Engineer: The target is a transglutaminase-like enzyme, a predicted cysteine protease from Saprospira.

Target sequence: MQELAPYLASSYFIESDHPDIQEFAKKVSAQAKTPAEKVQALYYAVRDGWRYYPYHLRLKKEALRASYILQKDYGYCVEKSVLFASCLRAIGLPARLGFANVRNHLATKKVEEYLRTDLMVFHAYTEVFLHHRWIKLTPVFNKTLCEHLNVAPLDFNGQDEAIFQESDKSGQPFMSYEKEYGHFADLPLALFVRELRHYYPHIFEQRIQRKDIIVDF

Starting minibinder: DFEDLEDLLDDVEDKIISFFFKNDIDDFDLIFEFRSALAKGDSPRLKSLLKVIKKKFKNPEDFEELKDALVEVGEEYLDEEQFEKFKKIIYSQ

In silico complex, binder last:
Amino acid sequence: MQELAPYLASSYFIESDHPDIQEFAKKVSAQAKTPAEKVQALYYAVRDGWRYYPYHLRLKKEALRASYILQKDYGYCVEKSVLFASCLRAIGLPARLGFANVRNHLATKKVEEYLRTDLMVFHAYTEVFLHHRWIKLTPVFNKTLCEHLNVAPLDFNGQDEAIFQESDKSGQPFMSYEKEYGHFADLPLALFVRELRHYYPHIFEQRIQRKDIIVDF
Amino acid sequence: DFEDLEDLLDDVEDKIISFFFKNDIDDFDLIFEFRSALAKGDSPRLKSLLKVIKKKFKNPEDFEELKDALVEVGEEYLDEEQFEKFKKIIYSQ
Repeated sequence: MQELAPYLASSYFIESDHPDIQEFAKKVSAQAKTPAEKVQALYYAVRDGWRYYPYHLRLKKEALRASYILQKDYGYCVEKSVLFASCLRAIGLPARLGFANVRNHLATKKVEEYLRTDLMVFHAYTEVFLHHRWIKLTPVFNKTLCEHLNVAPLDFNGQDEAIFQESDKSGQPFMSYEKEYGHFADLPLALFVRELRHYYPHIFEQRIQRKDIIVDF
Repeated sequence: DFEDLEDLLDDVEDKIISFFFKNDIDDFDLIFEFRSALAKGDSPRLKSLLKVIKKKFKNPEDFEELKDALVEVGEEYLDEEQFEKFKKIIYSQ
């Protein structure tokens, strides 16, 4: 028997017991009758209700809690995965976070300019325990973004994993999964920050240099 | 304090992103420029950027709401003297 208790519990980032998270998750899944249908409803609500925006990597611990993210209408992969996992636990489904470094072969120059690499460090997905197994789901790239980039959005059919494949529909390289961090019951913030500092030092150099800038209107 | 400055900048950016998405504005460089100008206290550039941003809003009422939201963020983080200057800049447009 798999031990599921850690993945059903509310935690600091996975705020599944927060009233607003409970209300949202129950409202979104209200018309669904099966666990798979409830996951589908939440998947699409998170995928398309929070626009993917990777240019504001806010690392303040309070801003990475599900209830804070719920009040926004955009987020990056970690934020959207935290929100989704929180919603899944709120309706009684075991959920956990997963992370990998993923080389992004998409032609998204603005992301590459910001990160100074095509490597998406600590790319987040959520695993849900459904059909007696863990299923990886990535409700991250919203539909309108995918249409703008001329790529198919990741759909969840209630059975199969929703993760980006290594090749697109034409056989071209899409996503190369490199370092895998495994799964976690809550966001491993210290590890996350350490990996970002290691791979994206320029973002952290900017924060240090901002210490020398004093707002003086 | 440096943490308060970073929180101000982060909260300001959060508000602008939300209103840009609400108005289908994808000129994200304006957000980076506004954050940079705010960090430097560059009042003329902030006023100029607000003028440009105003023209991007398809719903003028949403731009007014953005200004109100930015003033609320400023009030949380800035002392009274800085806040009054910030408020005048934001409402200049």

All structures and binding outcomes here are computed, not measured.

What does D14E do in the binder's first helix?

Analyst: It is predicted to bind better and becomes the working design. Both acids form a salt bridge with target R58 and hydrogen bonds with H56 and Y68. Glutamate gives up the bond to target Y74 but rests against H56, while binder D7 gains a bridge to R58. The longer reach probably suits this site.

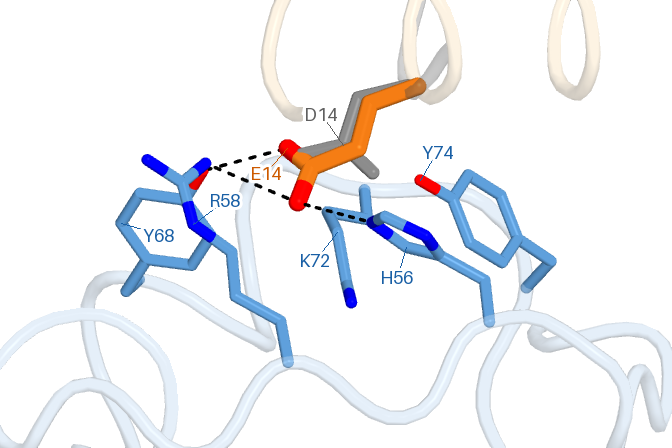
D14E beside target H56, R58, Y68, K72 and Y74, with the old side chain gray, the new one orange and target residues blue. Dashes in these pictures mark polar contacts in a single prediction; the discussion ignores those that don't recur across predictions.

Engineer: What about S43K, in helix 3?

Analyst: Predicted affinity is about the same. Serine only grazes target F217, and lysine finds no steady partner. S43 stays.

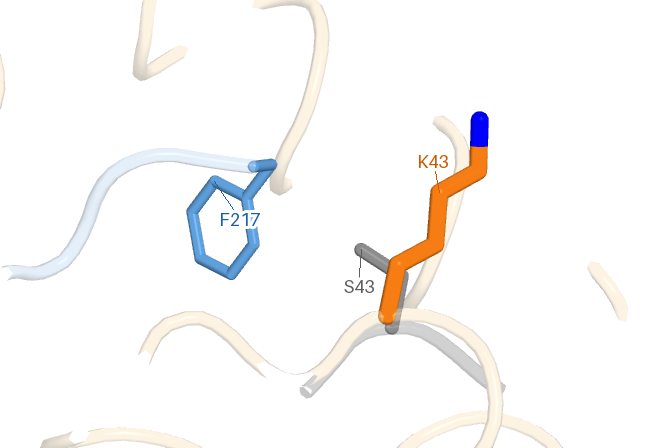
S43K near target F217.

Engineer: And L46F, in the same helix?

Analyst: The modelled interface is no better or worse, so L46 stays. Either hydrophobic side chain lies against target F217, though binder F28 loses contact with target Y55 in the mutant.

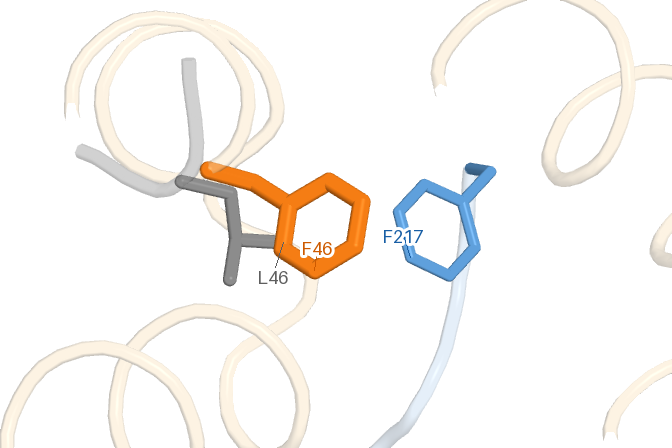
L46F with target F217.

Engineer: How does E6D fare in helix 1?

Analyst: There is no real predicted change, and it is not kept. Aspartate retains the salt bridge to target R207 and adds R210, while binder Q82 gains contacts with target D216 and F217. Extra contacts need not bring a benefit.

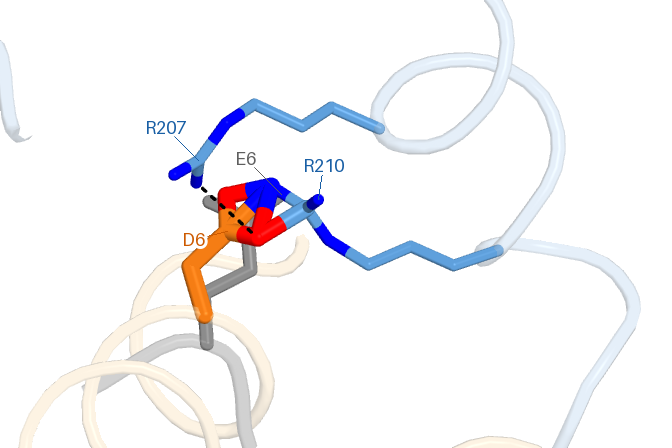
E6D with target R207 and R210.

Engineer: What happens with F21Y, further along that helix?

Analyst: It is predicted to bind far worse and is dropped. Phenylalanine nestles among target R51, Y53 and Y74, whereas the mutant cannot be placed reliably. The added hydroxyl may be hard to accommodate there.

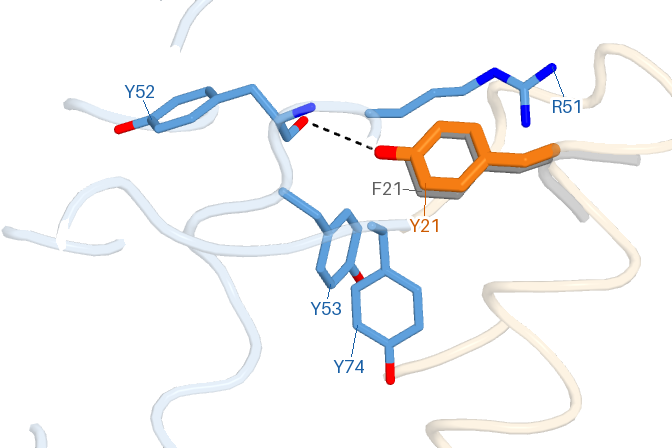
F21Y with target R51, Y52, Y53 and Y74.

Engineer: And A39W, in helix 2?

Analyst: Predicted binding holds level, so A39 remains. Alanine skims target residues 212 to 215, while tryptophan leans on R210 and I213. Binder F28 loses target Y55, possibly offsetting that.

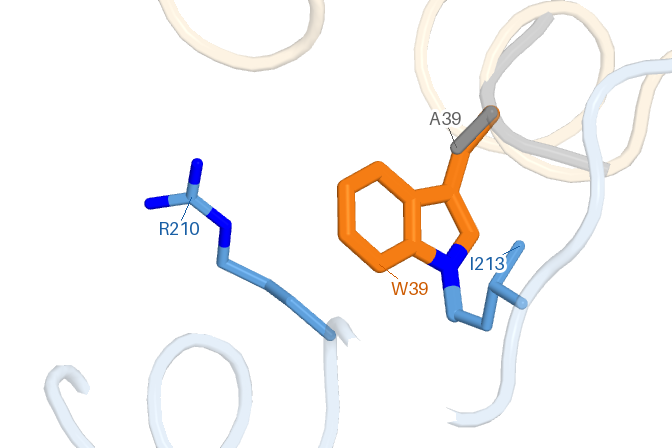
A39W with target R210 and I213.

Engineer: What does Q82N do in helix 5?

Analyst: Predicted affinity increases, and N82 joins the working design. The amide's hydrogen bond moves from the backbone of target V215 to that of F217, which asparagine also lies against. Binder L8 and L9 now meet target V215 and I213, and binder D29 pairs with target K110. The shorter side chain may let the target's tail settle more closely.

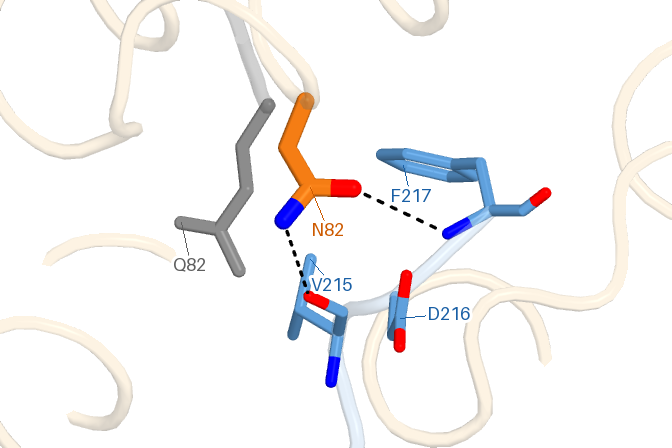
Q82N with target V215, D216 and F217.

Engineer: How about D7G, in helix 1?

Analyst: That is a predicted loss, so D7 stays. Glycine forfeits the salt bridges to target R58 and K60. Binder L8 and L9 lose their tail contacts, and a hydrogen bond to target H56 passes from binder E13 to D10. Both the missing charge and glycine's tendency to loosen helices could contribute.

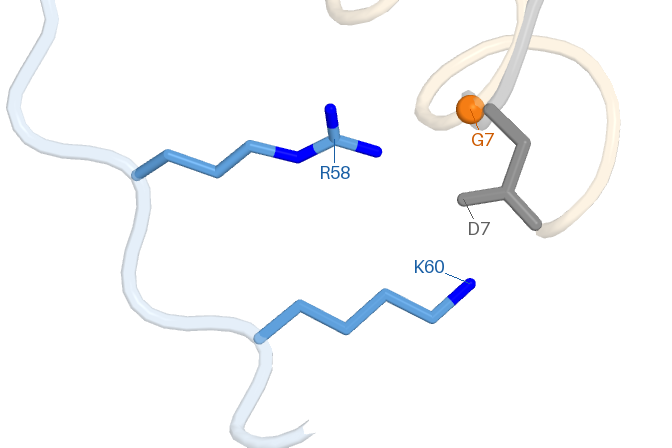
D7G with target R58 and K60.

Engineer: And I17W, also in helix 1?

Analyst: Predicted affinity decreases sharply, and I17 is retained. Isoleucine fits against target Y53, H56 and Y74, but tryptophan yields no trustworthy bound arrangement. Its double ring is probably too bulky.

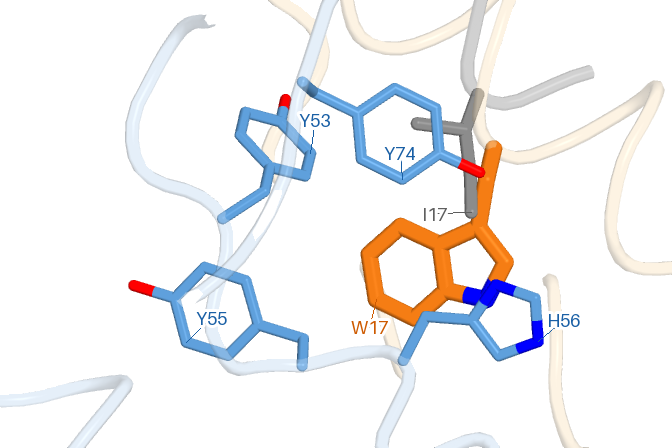
I17W with target Y53, Y55, H56 and Y74.

Engineer: What comes of L38I, in helix 2?

Analyst: The prediction hardly moves, so L38 stays. Leucine sits against target F217, whereas isoleucine only brushes it and V215, and binder L8 loses target V215. Looser contact seems tolerable here.

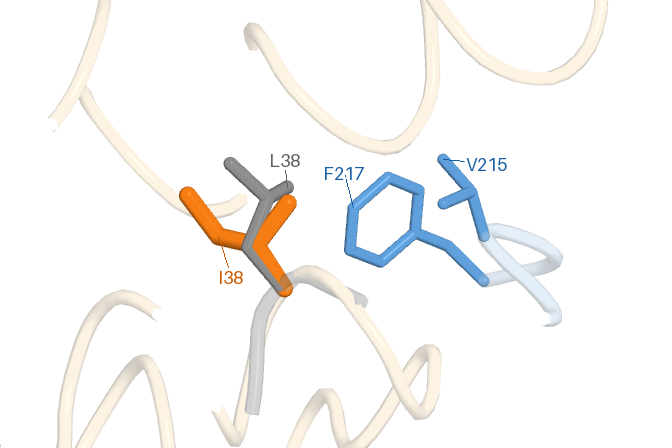
L38I with target V215 and F217.

Engineer: What about I31Y/A39L, both in helix 2?

Analyst: The modelled interface deteriorates, and neither is kept. Position 31 scarcely reaches target Y53 either way. L39 keeps the backbone hydrogen bond with target I214 and adds contact with R210. Binder F2 and E13 gain contacts, but D7 loses target R58, and binder L8 and L9 leave the tail. Neither mutation can be blamed alone.

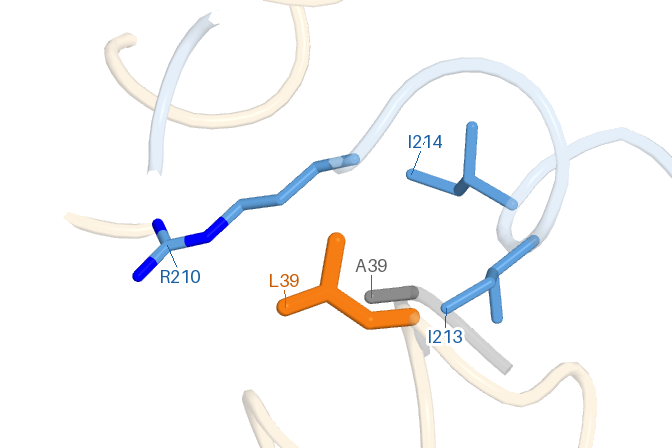
A39L with target R210, I213 and I214, the old binder overlaid on the new pose.

Engineer: How does F21I fare?

Analyst: It is predicted to bind about as well, and F21 stays. Isoleucine keeps target R51 and Y74 but loses Y53. Binder D24 and D29 lose their salt bridges, and L8 its tail contact. Together with F21Y, this suggests that the site accepts a smaller nonpolar group more readily than a longer, polar-tipped one.

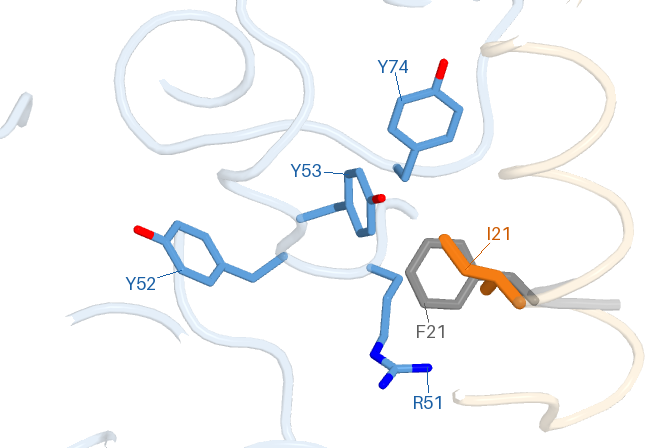
F21I with target R51, Y52, Y53 and Y74.

Engineer: And E6L/F28P, in helices 1 and 2?

Analyst: The pair brings a predicted gain, and both enter the working design. Position 6 trades a salt bridge with target R207 for hydrophobic contact with I213. Position 28 shifts from target Y53 to Y55 and K110, while binder F32 loses Y55. Leucine may suit the nonpolar tail, and proline often fits near a helix's start, but their contributions cannot be separated.

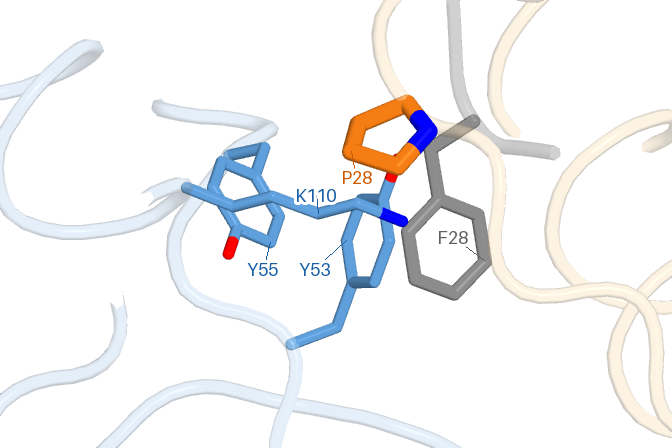
F28P with target Y53, Y55 and K110.

Engineer: What does S36E do in helix 2?

Analyst: The modelled interface improves, so E36 is carried forward. Serine has no lasting target contact, whereas glutamate forms a salt bridge with target R210, plausibly because it has both the reach and the charge. Binder P28 also picks up target Y53, and binder F32 regains target Y55.

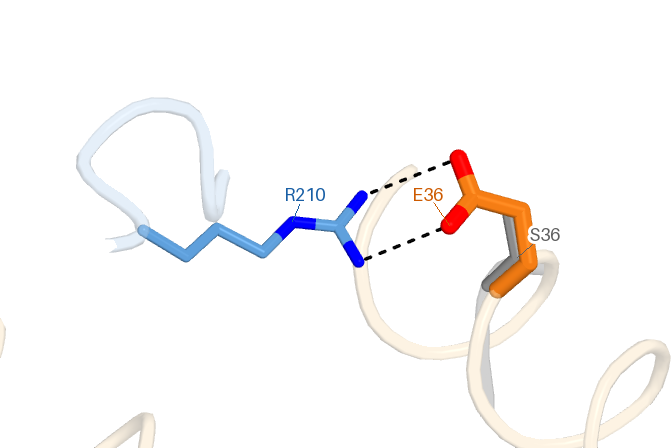
S36E with target R210.

Engineer: And D1N, at the binder's N-terminus?

Analyst: Predicted affinity is essentially unchanged. Neither residue engages the target steadily, and D1 stays.

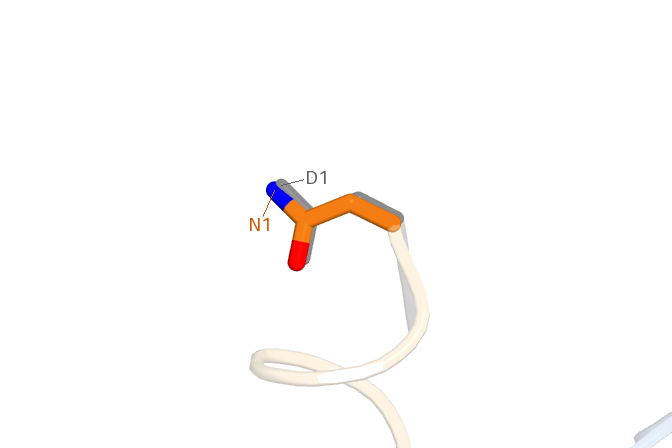
D1N, with no target residue near enough to draw.

Engineer: What does S43K do in the present working design?

Analyst: Again it makes no predicted difference and is left out. Serine's faint contact with target F217 disappears, and lysine supplies nothing steady in its place.

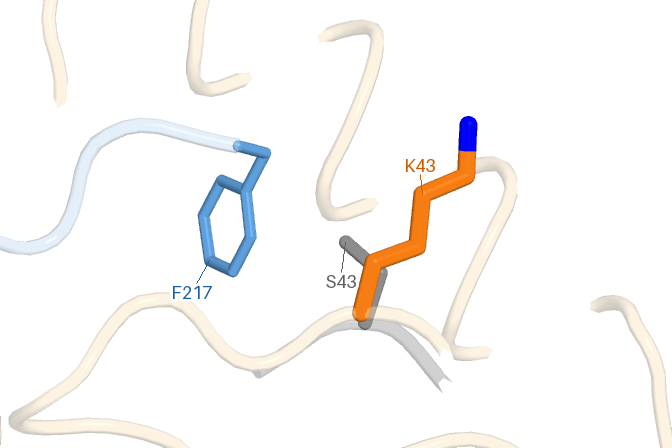
S43K beside target F217.

Engineer: How about E14D/A39G?

Analyst: This mutant is predicted to bind worse and is set aside. Aspartate keeps the bridge to target R58 and the hydrogen bond to H56, but bonds to Y74 instead of Y68 and no longer rests against H56 or Y68. Glycine preserves the backbone bonds with target I214 and V215. The earlier D14E result points toward the shorter acid as a cause, though glycine may also destabilize helix 2.

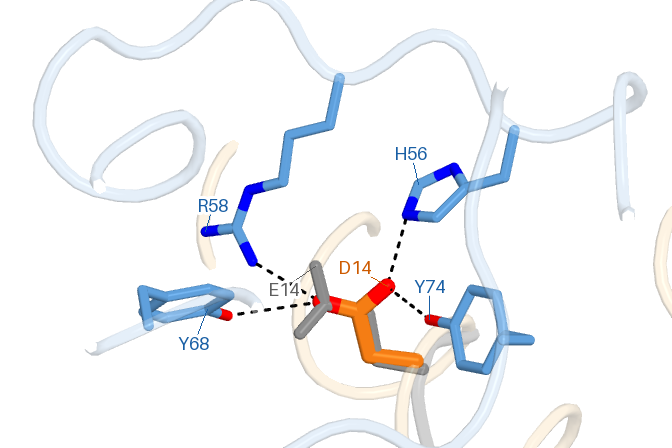
E14D with target H56, R58, Y68 and Y74.

Engineer: Which design is best overall?

Analyst: The one carrying E6L/D14E/F28P/S36E/Q82N. It is predicted to bind far better than the start, with a confidently modelled interface.

Its sequence: DFEDLLDLLDDVEEKIISFFFKNDIDDPDLIFEFREALAKGDSPRLKSLLKVIKKKFKNPEDFEELKDALVEVGEEYLDEENFEKFKKIIYSQ

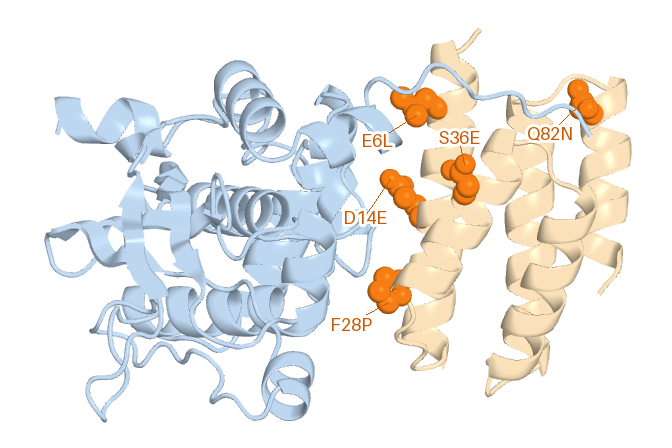
The whole final complex, with the target pale blue, the binder pale orange and side chains that differ from the start as orange spheres.

Engineer: What does this target want from a binder?

Analyst: The predictions favor acids facing its basic residues: binder D7, D10, D11 and E14 around target R58, with D7 also reaching K60, and binder E36 opposite target R210. Glutamate is preferred to aspartate at 14. Binder positions 17 and 21 call for nonpolar side chains of limited size against the target patch around Y53 and Y74, with isoleucine at 17 and phenylalanine or isoleucine at 21.

The target's tail, with I213, V215 and F217, lies against a hydrophobic binder surface including L5, L6, L8, L9, L38, L46, F86 and I89. Its backbone is held by binder A39 and N82, where the shorter amide is favored. Binder L6 and P28 are supported only as a pair.

The predictions argue most strongly against tryptophan at 17 and tyrosine at 21, and also against glycine at 7 and the combinations I31Y/A39L and E14D/A39G. The mutations tried at the fringe positions 1 and 43, and the hydrophobic swaps at 38 and 46, offer no predicted advantage.